The target is an RNA-binding protein from Alphaproteobacteria: MSVAENRAERPRSRRSNAPMRRCIVSGDTLPRERLIRFAVGPDNIVVPDLSERLPGRGLWLTGRHDIVAQACASGSFRRAARRSVTPLVGPNGEELADLVDAQLAQRCLDALGMARRAGKLVVGFDQVRAALKNMAVPEGSKGKSAILLTAEDAADDGRNKLKALADRVAESGAALTQLALFDAKTMGGAVGREQFVHALVETDTAGAQLCAAMLRLAVYRGLAAPVNAGGSDVVPSNVVDME

The starting design is a 94-residue minibinder: MTEEELYEIKKKKVKTDKKKFKKHKDDDDDDDDDDDDDRDKLYKFYYELFEDFKEDVDKLQKKNGEGDKPRSHIMYMFYKMWQKIDDEEDEEDD

Computed backbone of the complex, before any changes:
């Protein structure tokens, strides 16, 4: 009988858990999906690692723009890496926190295009309004969740009309999140149109990538609180990160 | 040759080489400090790919009559390539 077979096996971590990591700025220990991994690349340059597959030791930060900016300003990467390191700077002098925002944004825009091609993205004021009306009745709302995406530059009239309808959808029991992440031209470019102001995506399997990407970007920009699988956190980061 | 053409050629090579190395990592991925020897091998591999990429970019810049790019810009290009490969692999698995 081998000694290895008699030992208690560690729980498998690959699919069923959210390993905890400690933010090098705040000291908070959080589920891995609430943080962003950074790696020390060649020439001691610190790079973002959103896919968590770059080689090297991981340096973890709470997934917020202000925390990444603070890490750069306070020398947190150097202290955690225990050597002289330099944060990645973009080709036009972009700071690391803005490079991360751009990457998260591009993932959202790529996912928008995929959702459109899959027929999962409802685009346009009238089409979104009709879809929301169908969700606002009890039979239409059952088991549904969706994100209402509104351009940052939307006119107040259209935004207010859809918000009122979206609130009715939420009262009927559907889970509806409202986000504004991009201007109309940027969203249009992602789906091969000149622009659009309103879109709706259901968060089912085909829309789940877009929704996860949008929520991650919203949290990064300070526009939303983090949400974990199962719907609970130990402590919301925006309450803990008040300093 | 354009910078985009060089990028696509290097991306294909890196993708192939990453897959060979990635098999070993996937068998035993635990993110604690006790696996530093495997991390050192993977870091050396990554660094060698970056240096090869930098050499080819420098050659292309000279052929085009352009000045050398800052090393941070080349690192940005390489990092974007690595992440694009990872994103494409995720799409293929779905």
């Amino acid at each position: 009988m081998s000694v290895a077979e008699n030992r208690a096996e560690r729980p498998r971590s690959r699919r069923s858990n959210a390993p905890m990591r400690r933010c090098i700025v705040s000291g908070d220990t959080l589920p891995r999906e609430r943080l962003i991994r950074f790696a020390v690349g060649p020439d001691n340059i610190v790079v973002p690692d959103l896919s968590e597959r770059l080689p090297g030791r991981g340096l973890w930060l709470t997934g917020r723009h202000d925390i990444v900016a603070q890490a750069c300003a306070s020398g947190s990467f150097r202290r955690a890496a225990r050597r002289s390191v330099t944060p990645l700077v973009g080709p036009n002098g972009e700071e690391l926190a803005d490079l991360v925002d751009a990457q998260l944004a591009q993932r959202c825009l790529d996912a928008l295009g995929m959702a459109r091609r899959a027929g999962k993205l409802v685009v346009g004021f009238d089409q979104v309004r009709a879809a929301l009306k169908n969700m606002a009745v009890p039979e239409g709302s059952k088991g549904k969740s969706a994100i209402l995406l509104t351009a940052e530059d939307a006119a107040d009239d259209g935004r207010n009309k859809l918000k009122a309808l979206a609130d009715r959808v939420a009262e009927s029991g559907a889970a509806l999140t409202q986000l504004a992440l991009f201007d109309a031209k940027t969203m249009g470019g992602a789906v091969g149109r000149e622009q659009f102001v309103h879109a709706l995506v259901e968060t089912d399997t085909a829309g789940a990538q877009l929704c996860a990407a949008m929520l991650r970007l919203a949290v990064y920009r300070g526009l939303a609180a983090p949400v974990n699988a199962g719907g609970s956190d130990v402590v919301p980061s925006n309450v803990v990160d008040m300093e | 040759m354009t910078e985009e053409e060089l990028y696509e050629i290097k991306k294909k090579k890196v993708k192939t080489d990453k897959k060979k190395f990635k098999k070993h990592k996937d068998d035993d991925d635990d993110d604690d400090d006790d696996d530093d020897d495997d991390r050192d091998k993977l870091y050396k591999f990554y660094y060698e790919l970056f240096e090869d990429f930098k050499e080819d970019v420098d050659k292309l810049q000279k052929k085009n009559g352009e000045g050398d790019k800052p090393r941070s810009h080349i690192m940005y290009m390489f990092y974007k390539m690595w992440q694009k490969i990872d994103d494409e692999e995720d799409e293929e698995d779905d």

The binder's second and third helices face a site built from target strands (V40 to P42, I45, V47, P48), loops (D43, D49 to G56, L88 to P91) and a helix (L99, Q103, R107). All structures and binding changes here are computed by a model, not measured. Each mutant is made from, and compared with, the best design so far, called the reference.

## Mutant 1

What does F50→W/M75→F do to the starting design?

Prediction: The modelled interface improves, and this becomes the reference. In helix 2, W50 keeps phenylalanine's contact with target P42 and adds packing and a hydrogen bond to target D43, plausibly through its ring NH. In helix 3, F75 covers the same greasy target patch as methionine: P42, I45, V47 and L88. The pose shifts, costing binder R71 its salt bridge to D43. Either replacement could drive the gain.

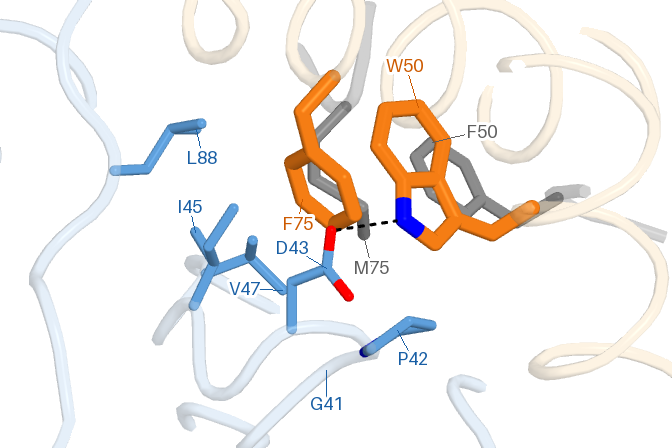
F50→W/M75→F near target P42, D43, I45, V47 and L88, with old side chains gray, new ones orange and target residues blue. Throughout, dashed lines are the polar contacts of just the one model drawn; some don't hold up in repeat predictions, and the text doesn't count them.

## Mutant 2

How does Y79→R/D90→E fare?

Prediction: It scores far below the reference, with no reliable pose. Binder Y79 had packed against target V47, P48, L54 and L88 while hydrogen bonding to Q103 and the P48 backbone. Arginine probably suits that largely nonpolar spot poorly, though lengthening D90 may also disturb its salt bridge with target R53.

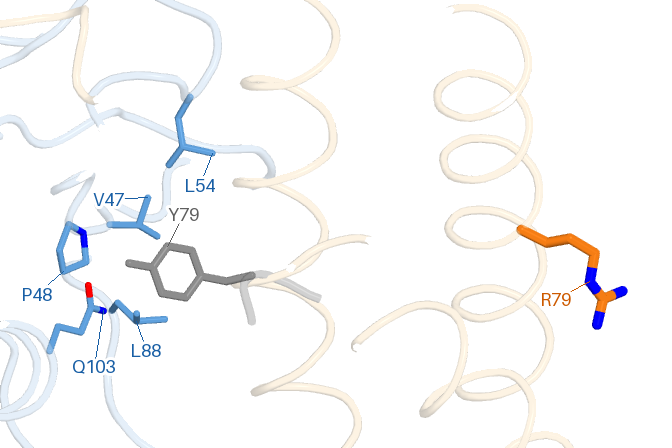
Y79→R, overlaid on the reference pose, near target V47, P48, L54, L88 and Q103.

## Mutant 3

What about F75→S/D90→E?

Prediction: Computed binding drops steeply, and the model cannot place the binder with confidence. Serine is small and polar, so it would leave the target's hydrophobic patch under F75 uncovered. D90→E appears here too, so its share remains unknown.

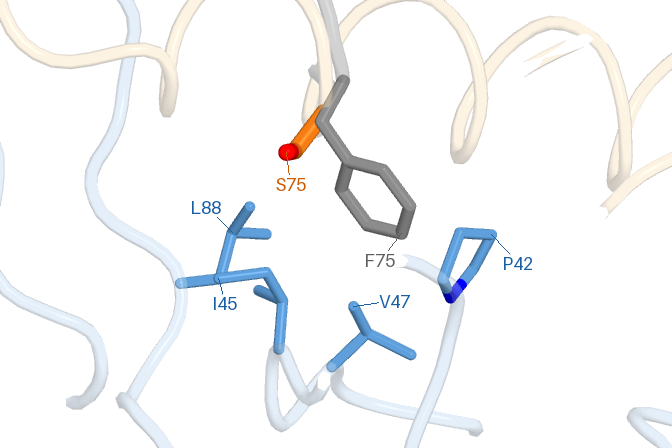
F75→S beside target P42, I45, V47 and L88.

## Mutant 4

What happens with D30→N/Y43→L?

Prediction: It ranks higher, and both replacements are carried forward. Binder loop residue 30 gives up its salt bridge with target R21, while L43 in helix 2 touches only target P55, where tyrosine also reached G56. These losses hardly explain a gain, but the pose shifts and brings binder Y76 against target L99, which may help.

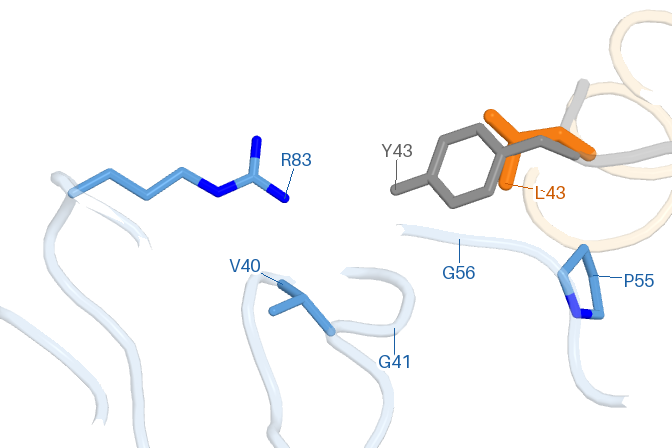
Y43→L near target G41, P55 and G56.

## Mutant 5

Does R39→D/Y47→K change anything?

Prediction: The ranking is about the same, so the reference stays. Binder R39 had no steady partner, whereas D39 packs on target P55 and hydrogen bonds to the G56 backbone. K47 still touches target P42 but loses tyrosine's hydrogen bonds to the V40 and G41 backbone. A gain and a loss may be cancelling.

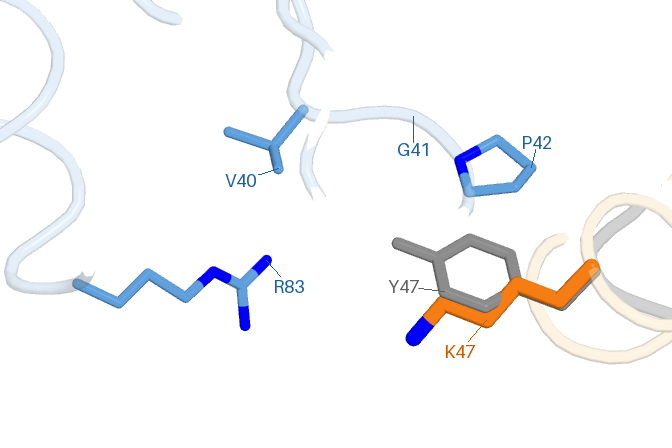
Y47→K beside target V40, G41 and P42.

## Mutant 6

Where does L43→F/Y46→M land?

Prediction: Far below the reference. Binder F43 leaves target P55 for G41 and P42, while M46 keeps tyrosine's contacts with P42 and P55. In the shifted pose, binder Y47 loses both backbone hydrogen bonds. The ring at 43 may be crowding it, or methionine may cover the prolines less well.

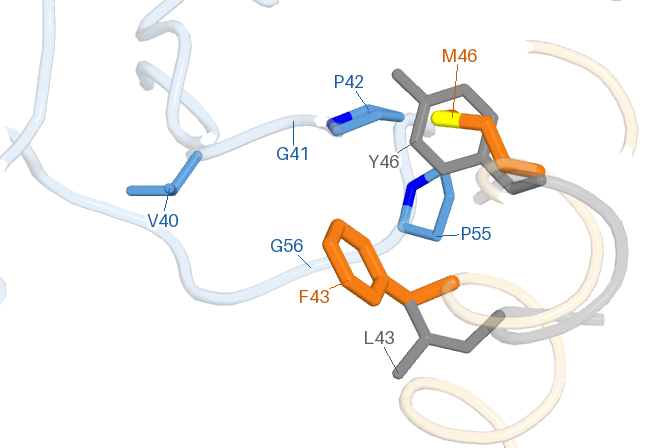
L43→F/Y46→M near target G41, P42 and P55, with the old binder overlaid on the new pose.

## Mutant 7

What is the effect of D29→F/W50→D?

Prediction: The mutant is predicted to bind much worse, and its placement is uncertain. Binder loop residue D29 only grazed target R21, so W50 is the likelier cause. Aspartate removes the ring lying on target P42 and would put a negative charge beside target D43.

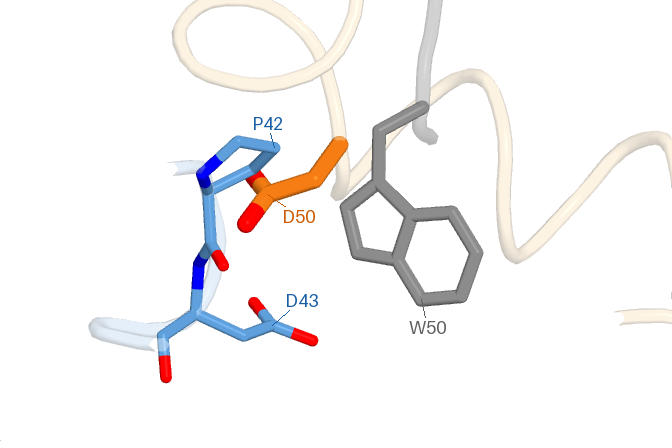
W50→D, overlaid on the reference pose, near target P42 and D43.

## Mutant 8

How does L43→N/S72→F compare?

Prediction: The modelled interface deteriorates sharply. Polar N43 only brushes target P55 and G56, where leucine packed on the proline. In helix 3, F72 adds bulk but makes only glancing contact with target L88 and V89. Lost nonpolar packing at 43 is a plausible cause.

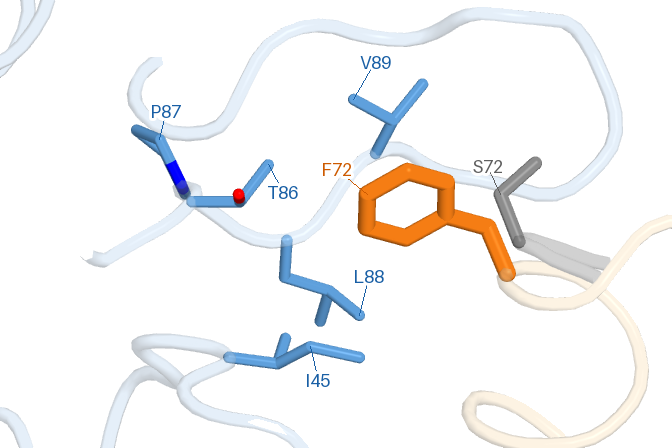
S72→F near target L88 and V89.

## Mutant 9

What comes of E51→R/D86→E?

Prediction: It scores level with the reference, which is kept. R51 removes a like-charge pairing with target D43 but finds no partner. E86 retains aspartate's packing and backbone hydrogen bond with target R53, yet comes close to the target's negative D49. One repulsion may simply replace another.

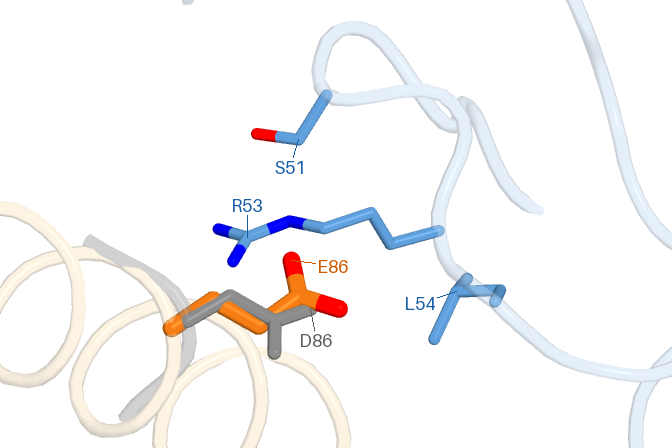
D86→E beside target S51, R53 and L54.

## Mutant 10

And L43→Y/W50→F?

Prediction: Computed binding goes down a long way. Both positions return to their starting residues: Y43 sits on target G41 instead of P55, and F50 keeps target P42 but loses D43. As with phenylalanine at 43, the pose shifts and binder Y47 loses its backbone hydrogen bonds, suggesting that leucine better accommodates this neighbor.

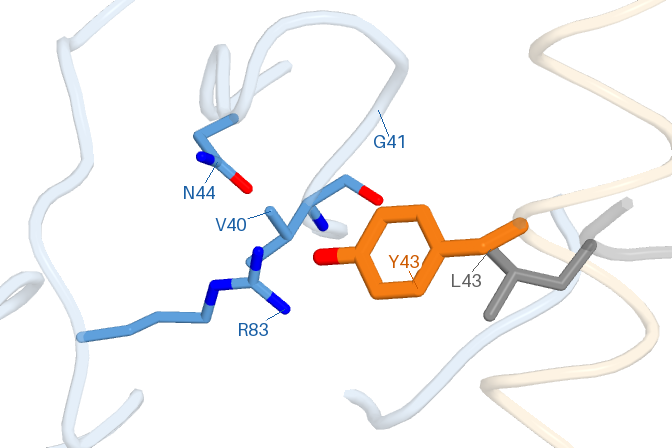
L43→Y near target V40 and G41, with the old binder overlaid on the new pose.

## Mutant 11

How does the model treat D29→I/Y79→K?

Prediction: It ranks far lower, with no trustworthy docking. Binder D29 had little contact to lose, while lysine cannot reproduce the flat ring of Y79 against target V47, P48 and L88. This echoes the arginine mutant and suggests that a flexible, positive side chain is a poor fit here.

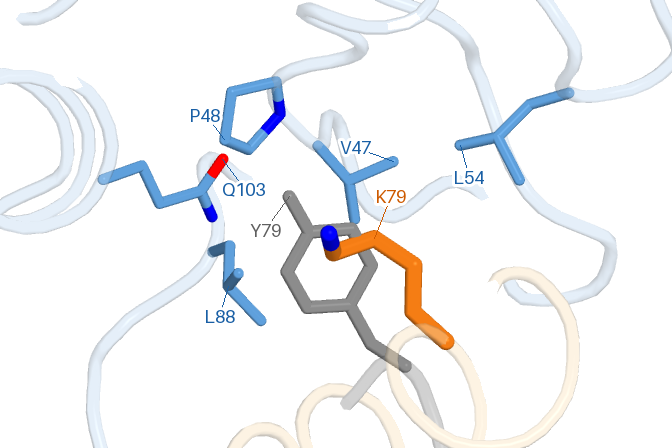
Y79→K, overlaid on the reference pose, near target V47, P48, L88 and Q103.

## Mutant 12

Does K23→R/D87→T matter?

Prediction: Computed binding holds steady, and neither replacement is kept. Binder K23, in the loop, sat near the like-charged target R53, and D87 in helix 3 just skimmed target S51. Neither new residue makes a lasting contact, so little seems to be at stake.

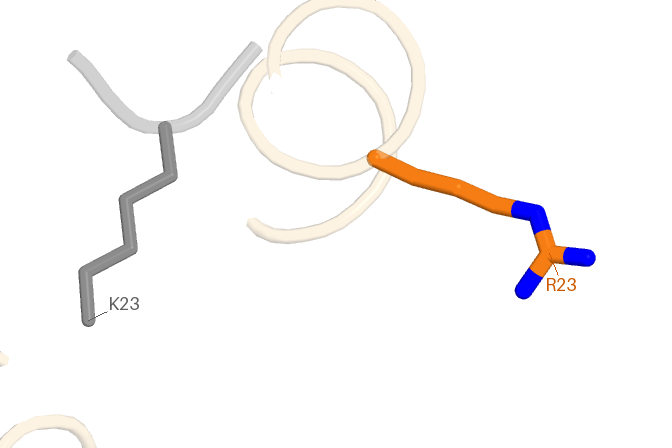
K23→R, with the old binder overlaid on the new pose and no target residue close enough to draw.

## Mutant 13

What does Y47→K/W50→F bring?

Prediction: It scores below the reference. Both new residues still touch target P42, but the hydrogen bonds to the target's V40 and G41 backbone and to D43 are gone. A new salt bridge between binder D87 and target R107 does not make up the difference. Y47→K was tolerated alongside R39→D, so losing tryptophan may matter more, unless D39 was compensating.

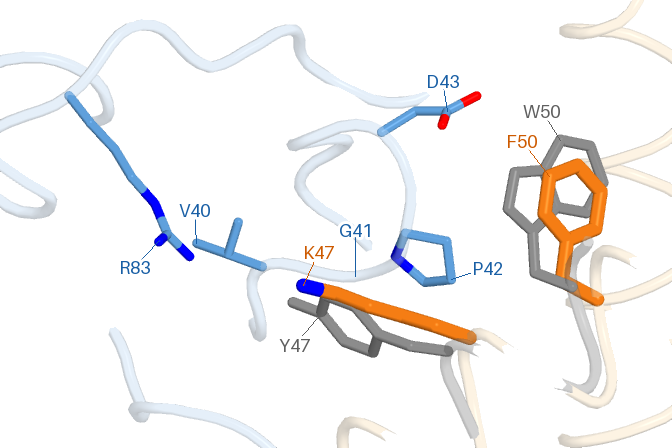
Y47→K/W50→F near target V40, G41, P42 and D43.

## Mutant 14

What follows from L42→E/D86→N?

Prediction: There is no real change, and the reference stands. Binder E42 packs on target P55 as leucine did, presumably using its carbon stem. N86 still packs against and hydrogen bonds to target R53, suggesting that this contact does not need a negative charge.

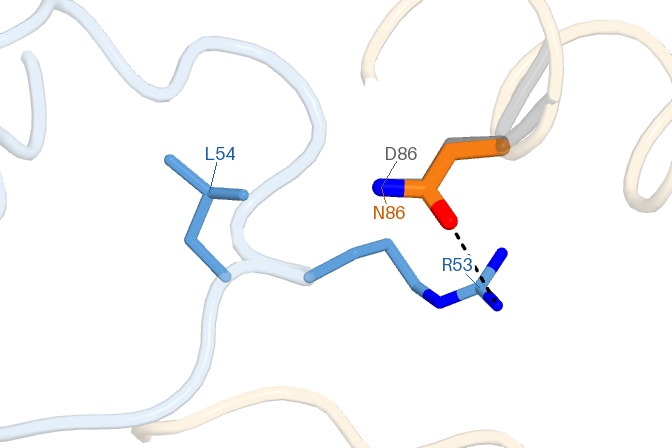
D86→N beside target R53 and L54.

## Mutant 15

How does H73→L/D87→I turn out?

Prediction: The modelled interface deteriorates badly, leaving no dependable pose. Binder H73 had rested on target P91, and D87 lightly touched target S51. Since threonine was tolerated at 87, the lost histidine ring is a reasonable suspect, though a greasy isoleucine at this polar edge could also hurt.

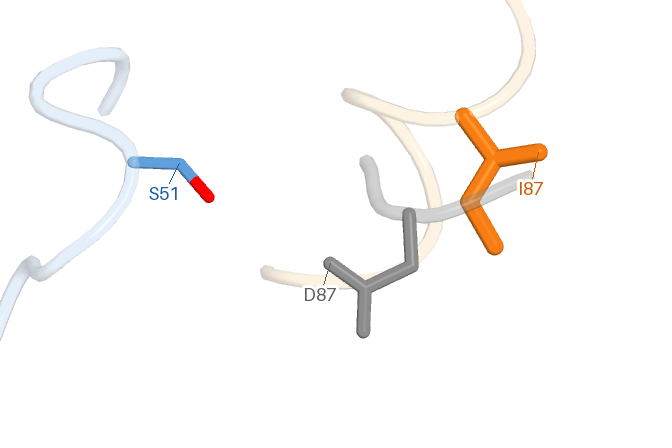
D87→I near target S51.

## Mutant 16

Where does D26→Y/F75→I rank?

Prediction: Lower than the reference. Binder loop residue 26 goes from slight contact to packing on target R37, R53, L54 and P55, with a backbone hydrogen bond to E52. But I75 holds only target I45 and L88, losing P42 and V47, and binder Y47 loses its backbone hydrogen bonds. The added loop contacts apparently cannot offset thinner packing at the center.

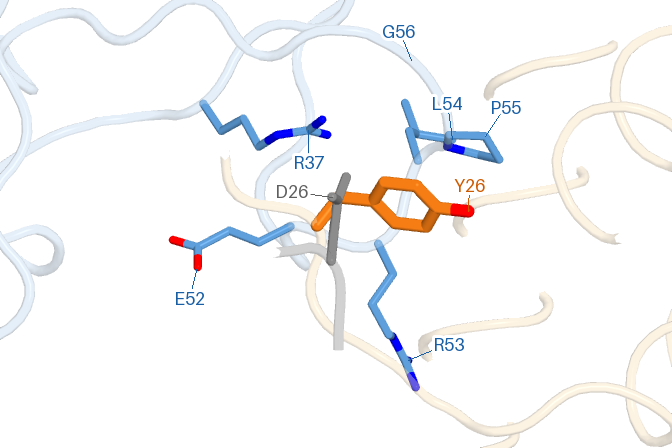
D26→Y near target R37, E52, R53, L54 and P55.

## Mutant 17

What about D28→N/Y47→F?

Prediction: It is predicted to bind about as well, and is not adopted. Binder loop residue 28 lets go of target G58. F47 keeps the ring on target G41 and P42 but has no hydroxyl for the backbone hydrogen bonds. Those bonds therefore seem dispensable, and their loss in other mutants may be a symptom rather than a cause.

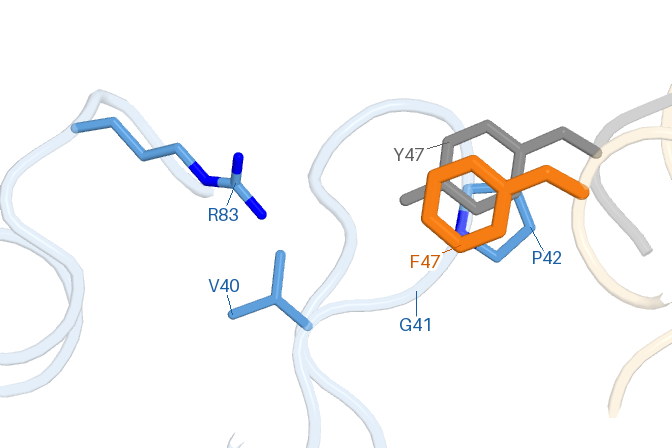
Y47→F beside target V40, G41 and P42.

## Mutant 18

What does R39→D/Y76→F do?

Prediction: Computed binding goes up, making this the new reference. Binder D39 again packs on target P55 and hydrogen bonds to the G56 backbone, where arginine had no steady contact. F76 keeps tyrosine's packing on target L88, G90, P91 and L99, a nonpolar patch that may have little use for a hydroxyl. As the pose shifts, binder D87 gains a hydrogen bond to target S51 and a salt bridge to R107. The two replacements cannot be credited separately.

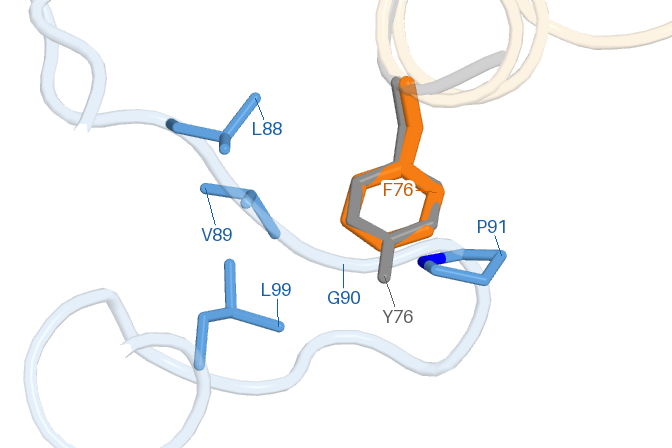
Y76→F near target L88, V89, G90, P91 and L99.

## What the target wants

The best design is mutant 18: MTEEELYEIKKKKVKTDKKKFKKHKDDDDNDDDDDDDDDDKLLKFYYELWEDFKEDVDKLQKKNGEGDKPRSHIFFMFYKMWQKIDDEEDEEDD

It carries D30→N, R39→D, Y43→L, F50→W, M75→F and Y76→F, and ranks far above the start, with a confidently predicted interface.

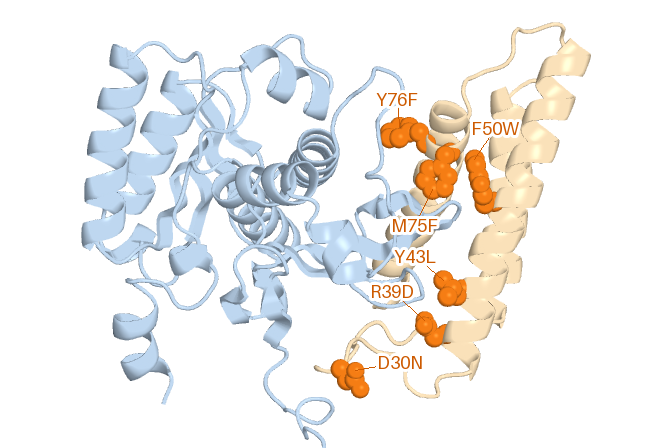
The final complex, with the target pale blue, the binder pale orange and side chains that differ from the start as orange spheres.

Every mutant pairs two replacements, so the lessons are inferences. In helix 3, the predictions favor an aromatic core: F75 over the target patch around I45 and V47, F76 against target P91 and L99, and Y79 combining packing with hydrogen bonds to target P48 and Q103. Binder H73 also looks worth keeping.

In helix 2, they favor W50 over target P42 and D43, with L43 and D39 against target P55 and G56. Binder Y46 is best left alone, while position 47 accepts either tyrosine or phenylalanine. At the rim, the binder's acidic D87, E89, D90 and D93 meet target R53 and R107, and binder positions 42, 51 and 86 tolerate some change.

The predictions argue against positive charge at binder position 79, smaller side chains at 75, an acid at 50, and rings or asparagine at 43. Above all, they disfavor giving up central hydrophobic packing for extra contacts from the binder's loop.